The target is a zona occludens toxin N-terminal domain-containing protein from Phaeodactylibacter xiamenensis; the sequence used may represent a single domain. The site comprises one face of a helix, the neighbouring strands and a loop near the C-terminus, and the binder is a 69-residue minibinder. All structures and effects on binding described here are computed, not measured.

Target sequence: MLIGGKGQGKSTLLIDLVEEYLKSFQNTYCKGIYPRAFIHDMSSSRAFRHLPTVEQACQQLGLDLEDPLELLTLKDSSGNPVWKKGALRYVCRKSREIQHMHEMLAAHFRNGMVVFDEWTTYVRANPPDWQIDIVNNHRNYGLEVFYVCHQIMRVPLFFIRGDMIAKIILFKTGERELEYRQFRRYSCAEQLWEAYQRVLKAPATDNWVQYHEIIDV

Starting binder sequence: MKINSKYYGSYTDEEFIKLLKELLKYVDKNDKLDLEEMSKNVDRELFKKLMFLFVFDKDMVKKFKKEVQ

Here is the predicted structure of the unmutated complex.
């Protein structure tokens, strides 16, 4: 999970990690895994604009699909996905489109990376099944999943239990200064609180990425 | 040493060991990464690789650290 405000270099770091993932996925341990990344780009972020959209990938493949997300269902004659590799972004902001995207990914996307940008914008405190399917099943699906959040206090309790999230990458947030009592709801409360204090004290720099903490949950 | 990475199958063992040795320069005894020092001393392309190893291949990083220390 990546947590931080705008202007911290969070999206730049995220895209760096996606690019390295796409280069890495041909080792002997992971035979048959495709180096693919699906990025939900809610706001057409500058960090993702260099990536093709799902619609553009369909066009390049000569596919005329009424629903571009049907690309996720298509197999070649050998039973392998038609979308073989690379990062694709899906730009949508409407709740119905976001729900459909989550459902299509849960049903059809396997052995890849998924990025949910601005995830805390739409995630519910009592999340419906389509918001929790991937977090519950990501290991069985062979998925590396990034949840991108702007505020620590916007993360629902369901997701902050230790076995749902493996790592937190914490940047400075734009939310009001938090107290330790607000961190007690996290399974990693002490580590996260200490990291939060260091992040608050860190000065802004000219670096492409600002100070952040990496916490193993 | 035998190196089996989930993510870096295109690297030779020697190339991967070089990446791990470079990363370990910035990892302290508590497995905390010194991001500021790393960002000053490695170029952007190497920084990406080291960050990816630290975030995604932590079991290999911990195993390598134990064997060389």

Each variant is made from the running best, initially the starting binder, and compared with it. The first combines Ser5Gln and Ser39Ile. Ser5 lies in a binder loop with no persistent target contact, while Ser39, in helix 2, hydrogen-bonds to target Asn207. The prediction for this pair is that binding is sharply down. The variant cannot be placed reliably on the target. Loss of the serine's hydrogen bond may contribute, but the two changes cannot be separated.

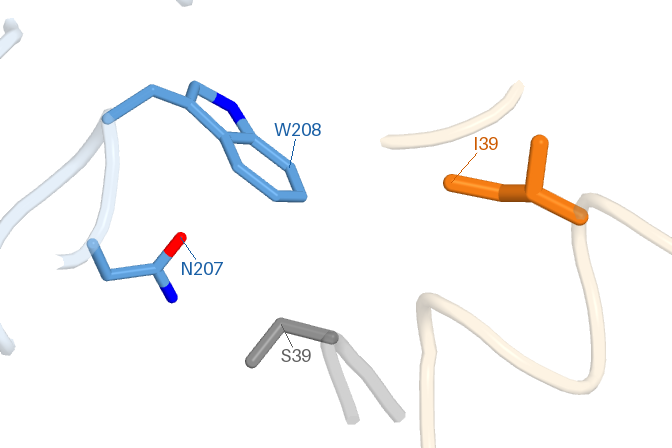
Ser39Ile near target Asn207 and Trp208, with the variant overlaid on the earlier pose (old side chain gray, new side chain orange, target residues blue). These views use one predicted model apiece and draw its polar contacts as dashes; a bond that most other predictions lack is treated as absent in the text.

Arg44Phe and Val55Gln both fall in binder helix 3. Arg44 forms a salt bridge with target Asp16 and rests against target Trp208; Val55 contacts target Ile169. This variant is classified as strongly affinity-reducing in the prediction, and no dependable pose emerges. Removing a charge pair and placing a polar amide against a nonpolar surface are both plausible costs.

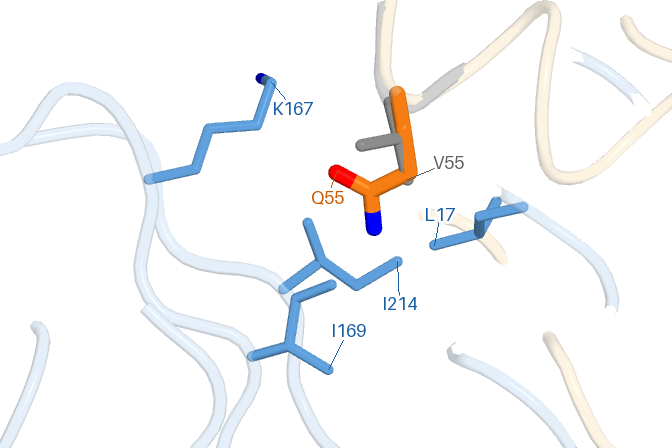
Val55Gln, overlaid on the earlier pose, with target Leu17, Lys167, Ile169 and Ile214.

Arg44Lys alone replaces the same arginine, the partner of target Asp16 and Trp208. In this variant, the modelled association with the target is about as strong as in the running best, and Arg44 stays. Lysine keeps the tryptophan contact but loses the salt bridge, suggesting that the bridge is dispensable when a long, positively charged side chain remains.

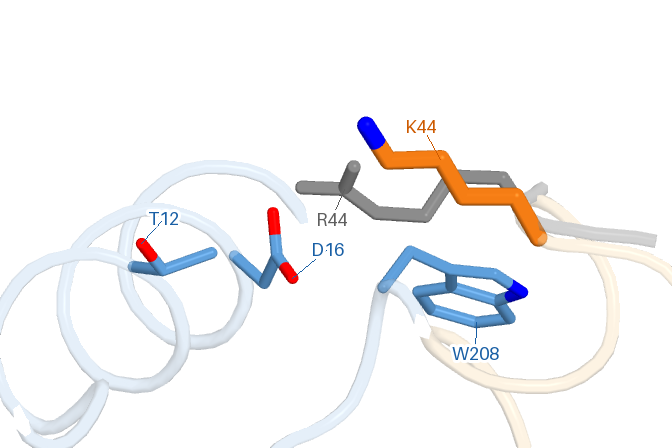
Arg44Lys with target Thr12, Asp16 and Trp208.

Leu35Thr and Glu36Asn alter adjacent positions in helix 2, where Leu35 lies against target His212 and Glu36 has no stable partner. With these changes, the running best is predicted to be outperformed, and both are carried forward. Thr35 hydrogen-bonds to the backbone of target His212 and contacts that residue and Ile214, while Asn36 meets target Tyr211. Elsewhere, target Leu17 gains contact with binder Met51 and loses it with binder Phe56. Small polar side chains probably suit this stretch because its backbone is available for hydrogen bonding, although neither change can be credited alone.

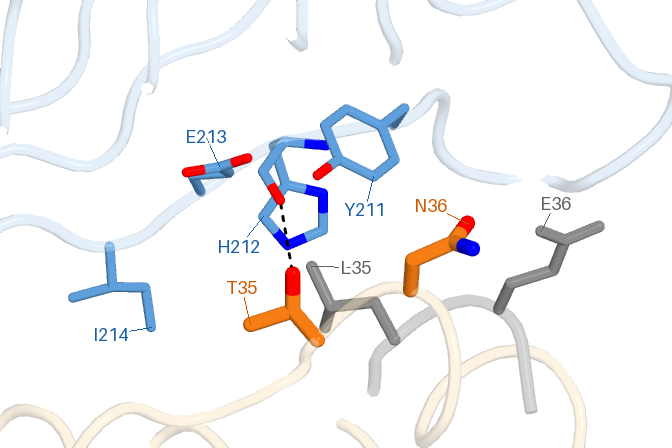
Leu35Thr and Glu36Asn with target Tyr211, His212, Glu213 and Ile214.

Lys6Arg changes a loop residue that pairs with target Glu144, and the accompanying Phe54Trp enlarges a helix 3 ring that touches target Ile214. Predicted binding is flat, so neither is retained. Both new residues reproduce the old contacts, as befits changes that conserve charge and aromatic character. Binder Tyr8 loses a hydrogen bond to target Glu20, and binder Met51 its contact with target Leu17, without evident net cost.

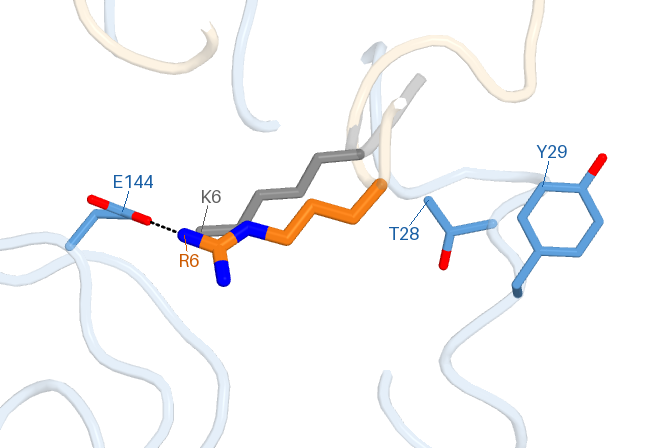
Lys6Arg with target Thr28, Tyr29 and Glu144.

Thr12Ser removes a methyl group from a binder loop residue that has no lasting contact with the target. The computed classification is affinity-neutral, and the running best stands. Ser12 is likewise unengaged, which probably explains the result, although binder Phe52 no longer reaches target Leu17.

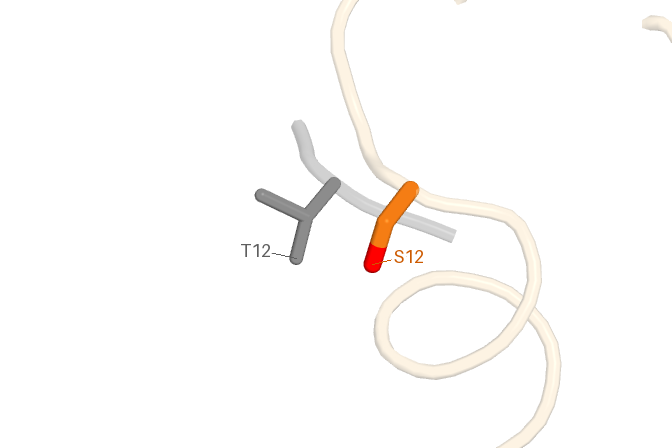
Thr12Ser, with no target residue near enough to be drawn.

Thr35Lys is next combined with Met51Leu. Thr35 engages the backbone of target His212 and touches Ile214; Met51, in helix 3, sits among target Leu13, Leu17, His212 and Ile214. The predicted association is far weaker than in the running best, and no reliable binding geometry is found. A long, charged lysine may fit poorly where threonine makes a short-range hydrogen bond, but this variant alone cannot apportion the loss.

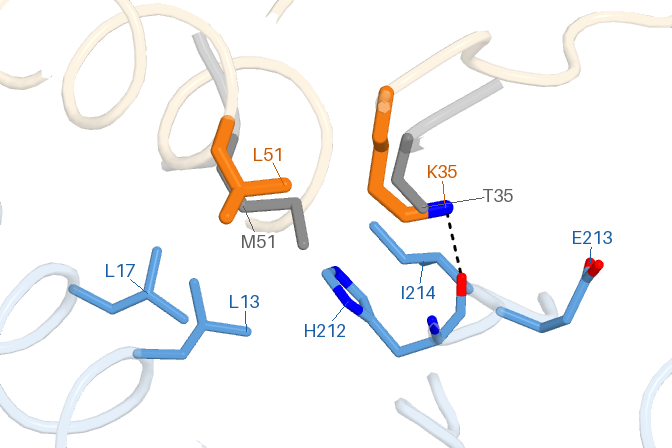
Met51Leu and Thr35Lys with target Leu13, Leu17, His212, Glu213 and Ile214.

Tyr8Phe removes the hydroxyl from a loop residue that hydrogen-bonds to target Glu20. If this change is made, the running best is expected to be matched as a binder, and it is not adopted. Phe8 only grazes target Phe25. Binder Asn36 gains a hydrogen bond to the backbone of target His212, and binder Val55 a contact with target Lys167. The bond to Glu20 thus appears either unimportant or readily offset.

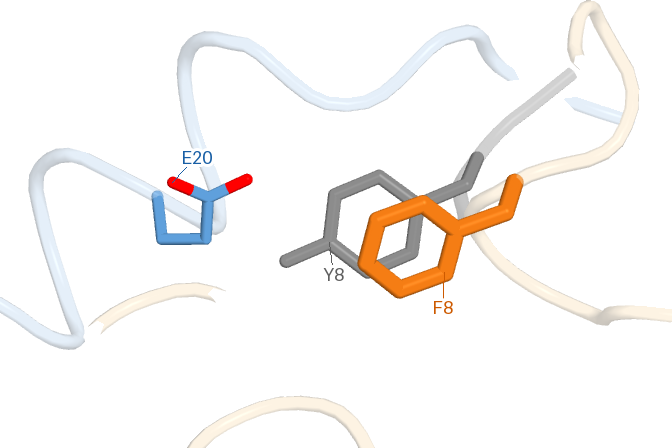
Tyr8Phe with target Glu20.

Thr35Ile and Asn36Ile put nonpolar side chains at the helix 2 positions that engage target His212 and Ile214, and target Tyr211, respectively. Here the prediction is that binding is down. The binder shifts, leaving Ile35 without a consistent contact and Ile36 just brushing target His212 and Ile214. Binder Glu37 now meets target Tyr211 and binder Lys40 engages target Val209 and Gln210, but Lys6 and Tyr8 lose their polar links to the target. Isoleucine is branched like threonine but has no hydroxyl, so the result is consistent with a need for hydrogen bonding here, though position 36 may share responsibility.

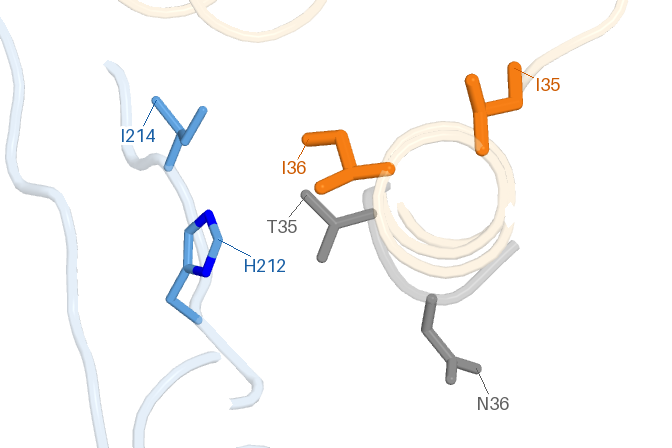
Thr35Ile and Asn36Ile with target His212 and Ile214, the old binder overlaid on the new pose.

Tyr8Lys replaces the loop tyrosine bonded to target Glu20 with a flexible, positively charged residue. The variant is classed as affinity-enhancing in the prediction and becomes the running best. Lys8 itself has no persistent target contact. Binder Lys6 trades its salt bridge with target Glu144 for contact with target Phe25, while binder Tyr7 and Phe52 lose packing against target Glu144 and Leu17, respectively. Added positive charge near an acidic helix face, or a rearranged loop, might help; the contacts do not clearly explain the gain.

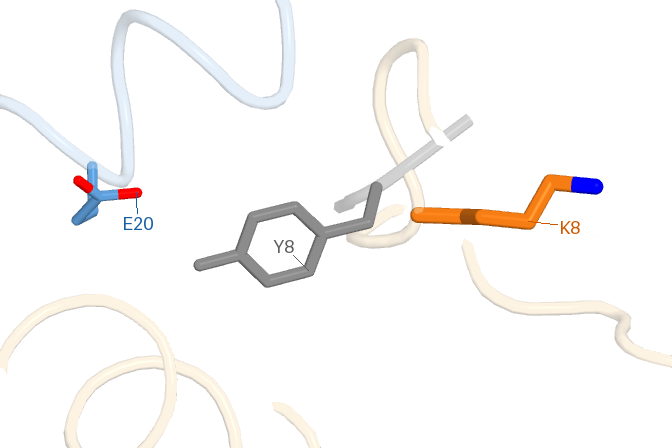
Tyr8Lys with target Glu20.

Arg44Tyr puts an aromatic ring in place of the arginine that spans target Asp16 and Trp208. The modelled association is weaker than in the running best. Tyr44 still touches Trp208 and forms a hydrogen bond to Asp16 in place of the salt bridge. Since lysine is tolerated without that bridge, the likelier cost is the loss of positive charge or flexibility. Elsewhere, binder Lys6 regains its bridge to target Glu144 and binder Phe52 parts from target Ser24.

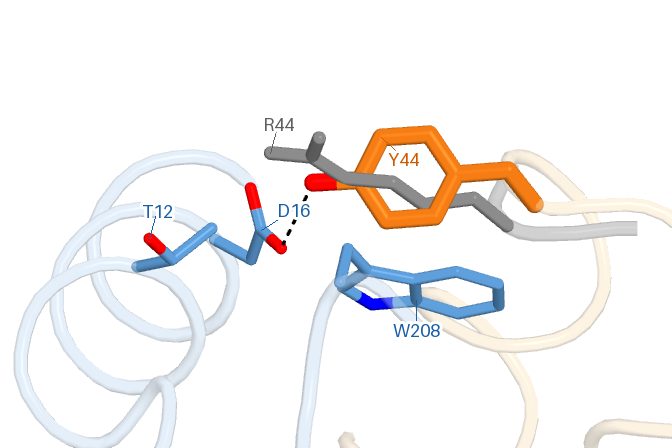
Arg44Tyr with target Thr12, Asp16 and Trp208.

Asp31Asn is paired with Met51Leu. Asp31, in a binder loop, makes only marginal contact with target Asp216, whereas Met51 lies against target Leu13, Leu17, Ile169 and Ile214. With both changes, the running best is predicted to be equalled, and it remains in place. Asn31 stays peripheral, and Leu51 keeps the contacts with Leu13 and Leu17 only. Leucine therefore seems adequate for this hydrophobic patch, which points to Thr35Lys as the more probable cause of the earlier large loss.

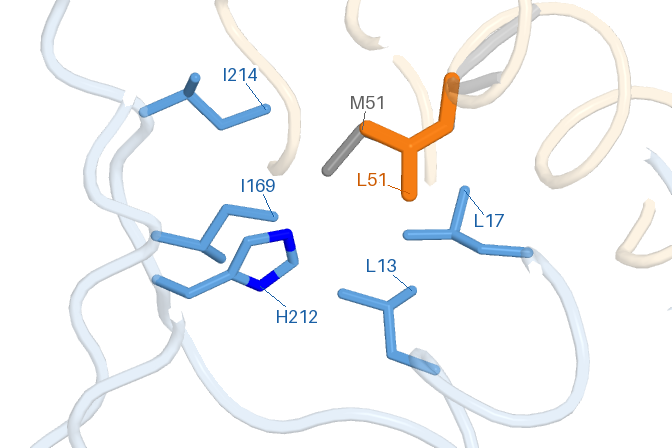
Met51Leu with target Leu13, Leu17, Ile169, His212 and Ile214.

Lys58Pro changes a helix 4 residue that lies alongside target Lys167. Predicted binding is up, and the proline is carried forward. Pro58 preserves the contact with Lys167. Farther away, binder Tyr7 gains contact with target Ser24 and binder Gly9 forms a backbone-to-backbone hydrogen bond with it, while binder Ser39 loses its bond to target Asn207. Proline may help by removing a positive charge beside the target lysine or by stiffening the local backbone. The Ser39 bond is apparently not essential in this background.

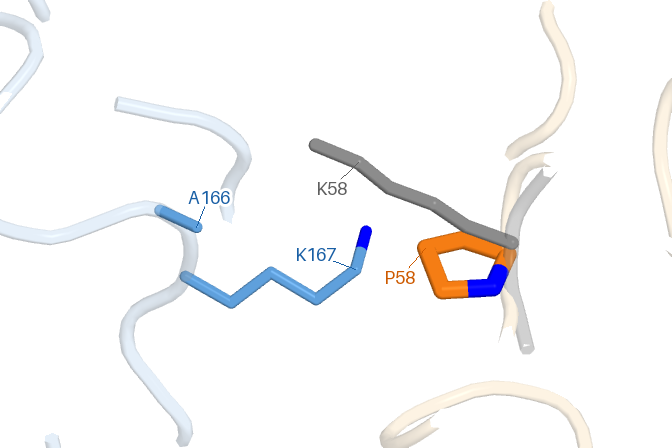
Lys58Pro with target Ala166 and Lys167.

Phe54Tyr adds a hydroxyl to the helix 3 ring resting on target Ile214. It is computed to be affinity-neutral and is not retained. Tyr54 makes the same contact, as tryptophan does in the earlier variant, suggesting that any of these rings supplies enough nonpolar surface.

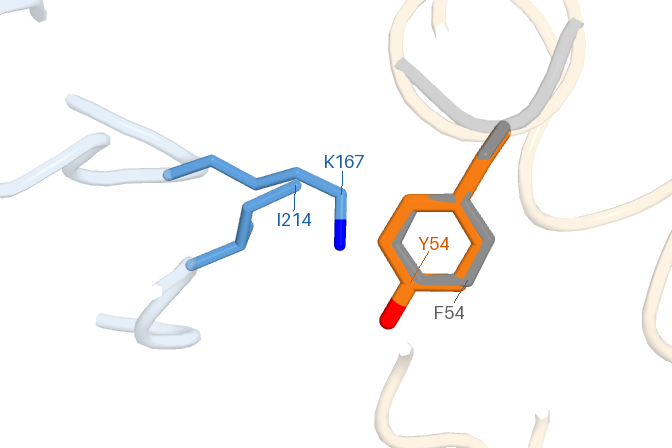
Phe54Tyr with target Lys167 and Ile214.

Arg44Phe is now combined with Phe52Asp. Arg44 engages target Asp16 and Trp208, and Phe52, two turns along helix 3, covers target Glu20, Tyr21 and Ser24. The predicted association is much weaker than in the running best, and the binder has no well-defined placement. The pair removes a positive charge and adds a negative one opposite an acidic helix, while giving up the ring at position 52. Repulsion and lost packing are both plausible, but neither change is tested alone.

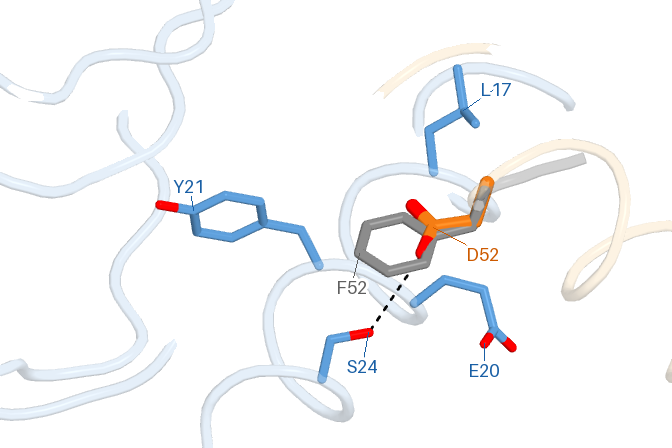
Phe52Asp with target Leu17, Glu20, Tyr21 and Ser24.

Gly9His and Phe47Glu alter the loop glycine whose backbone bonds to target Ser24 and a helix 3 ring that leans on target Trp208. If both are made, the running best is expected to remain the better binder. His9 touches target Ser24 and Phe25 and hydrogen-bonds to the backbone of target Asn27, but Glu47 finds no stable partner. Binder Arg44 also loses contact with Trp208, Met51 with target Leu17, and Thr35 drops a hydrogen bond to target His212. Salt bridges gained by binder Lys6, Lys32 and Lys48 do not compensate. Uncovering Trp208 is a likely cost, though an effect of replacing the glycine cannot be excluded.

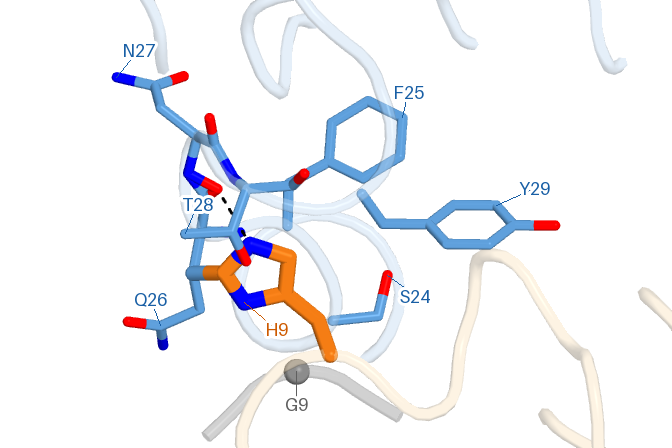
Gly9His with target Ser24, Phe25, Gln26, Asn27, Thr28 and Tyr29.

Phe52Trp enlarges the ring that lies over target Glu20, Tyr21 and Ser24. The prediction classes it as strongly affinity-reducing. Trp52 keeps Glu20 and Ser24 but loses Tyr21, and binder Tyr7 no longer contacts Ser24. The larger ring may fit poorly against the target helix and disturb the nearby binder loop, although these modest contact differences only partly explain so large an effect.

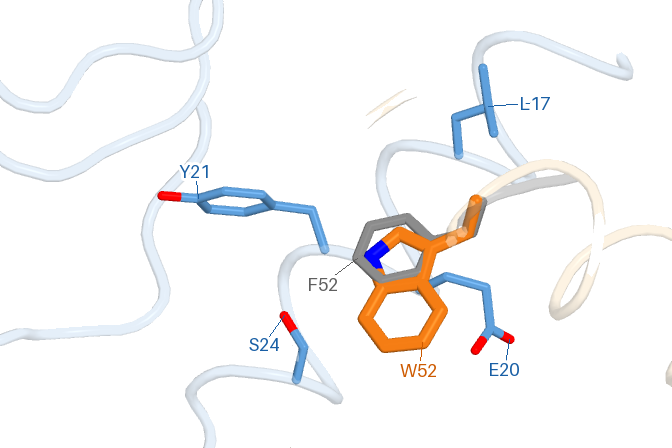
Phe52Trp with target Leu17, Glu20, Tyr21 and Ser24.

The best design overall carries Tyr8Lys, Leu35Thr, Glu36Asn and Lys58Pro. It is predicted to bind far better than the starting binder, and its interface is modelled with confidence.

Final binder sequence: MKINSKYKGSYTDEEFIKLLKELLKYVDKNDKLDTNEMSKNVDRELFKKLMFLFVFDPDMVKKFKKEVQ

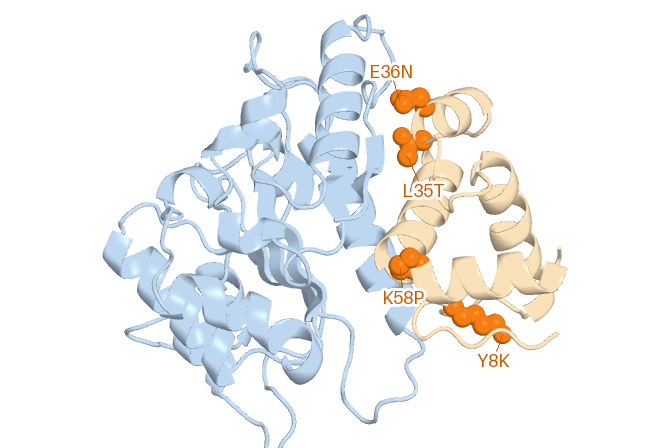
The whole final complex, with the target in pale blue, the binder in pale orange and the side chains that differ from the start as orange spheres.

Taken together, the predictions favor a binder whose helix 3 presents a hydrophobic face: Phe47 against target Trp208, Met51 against Leu13, Leu17 and Ile214, Phe52 against Glu20, Tyr21 and Ser24, Phe54 against Ile214, and Val55 and Phe56 around Phe146. Position 51 appears to accept leucine and position 54 other aromatic rings, whereas position 52 strongly prefers phenylalanine to tryptophan. Along the edge, binder Arg44, Lys48 and Glu45 pair with target Asp16, Glu19 and Lys23, respectively, and position 44 is best served by arginine or lysine.

Around this core, the predictions favor small hydrogen-bonding residues at binder positions 35 and 36 beside target Tyr211 and His212, proline at 58 beside target Lys167, and lysine at 8, in a loop whose Lys6, Tyr7 and Gly9 meet the end of the target helix. They disfavor an aromatic residue at 44 and extra bulk at 52. On the less certain evidence of paired changes, they also argue against acidic residues at 47 and 52, glutamine at 55, lysine at 35, isoleucines at 35 and 36, and the combination of Gln5 with Ile39.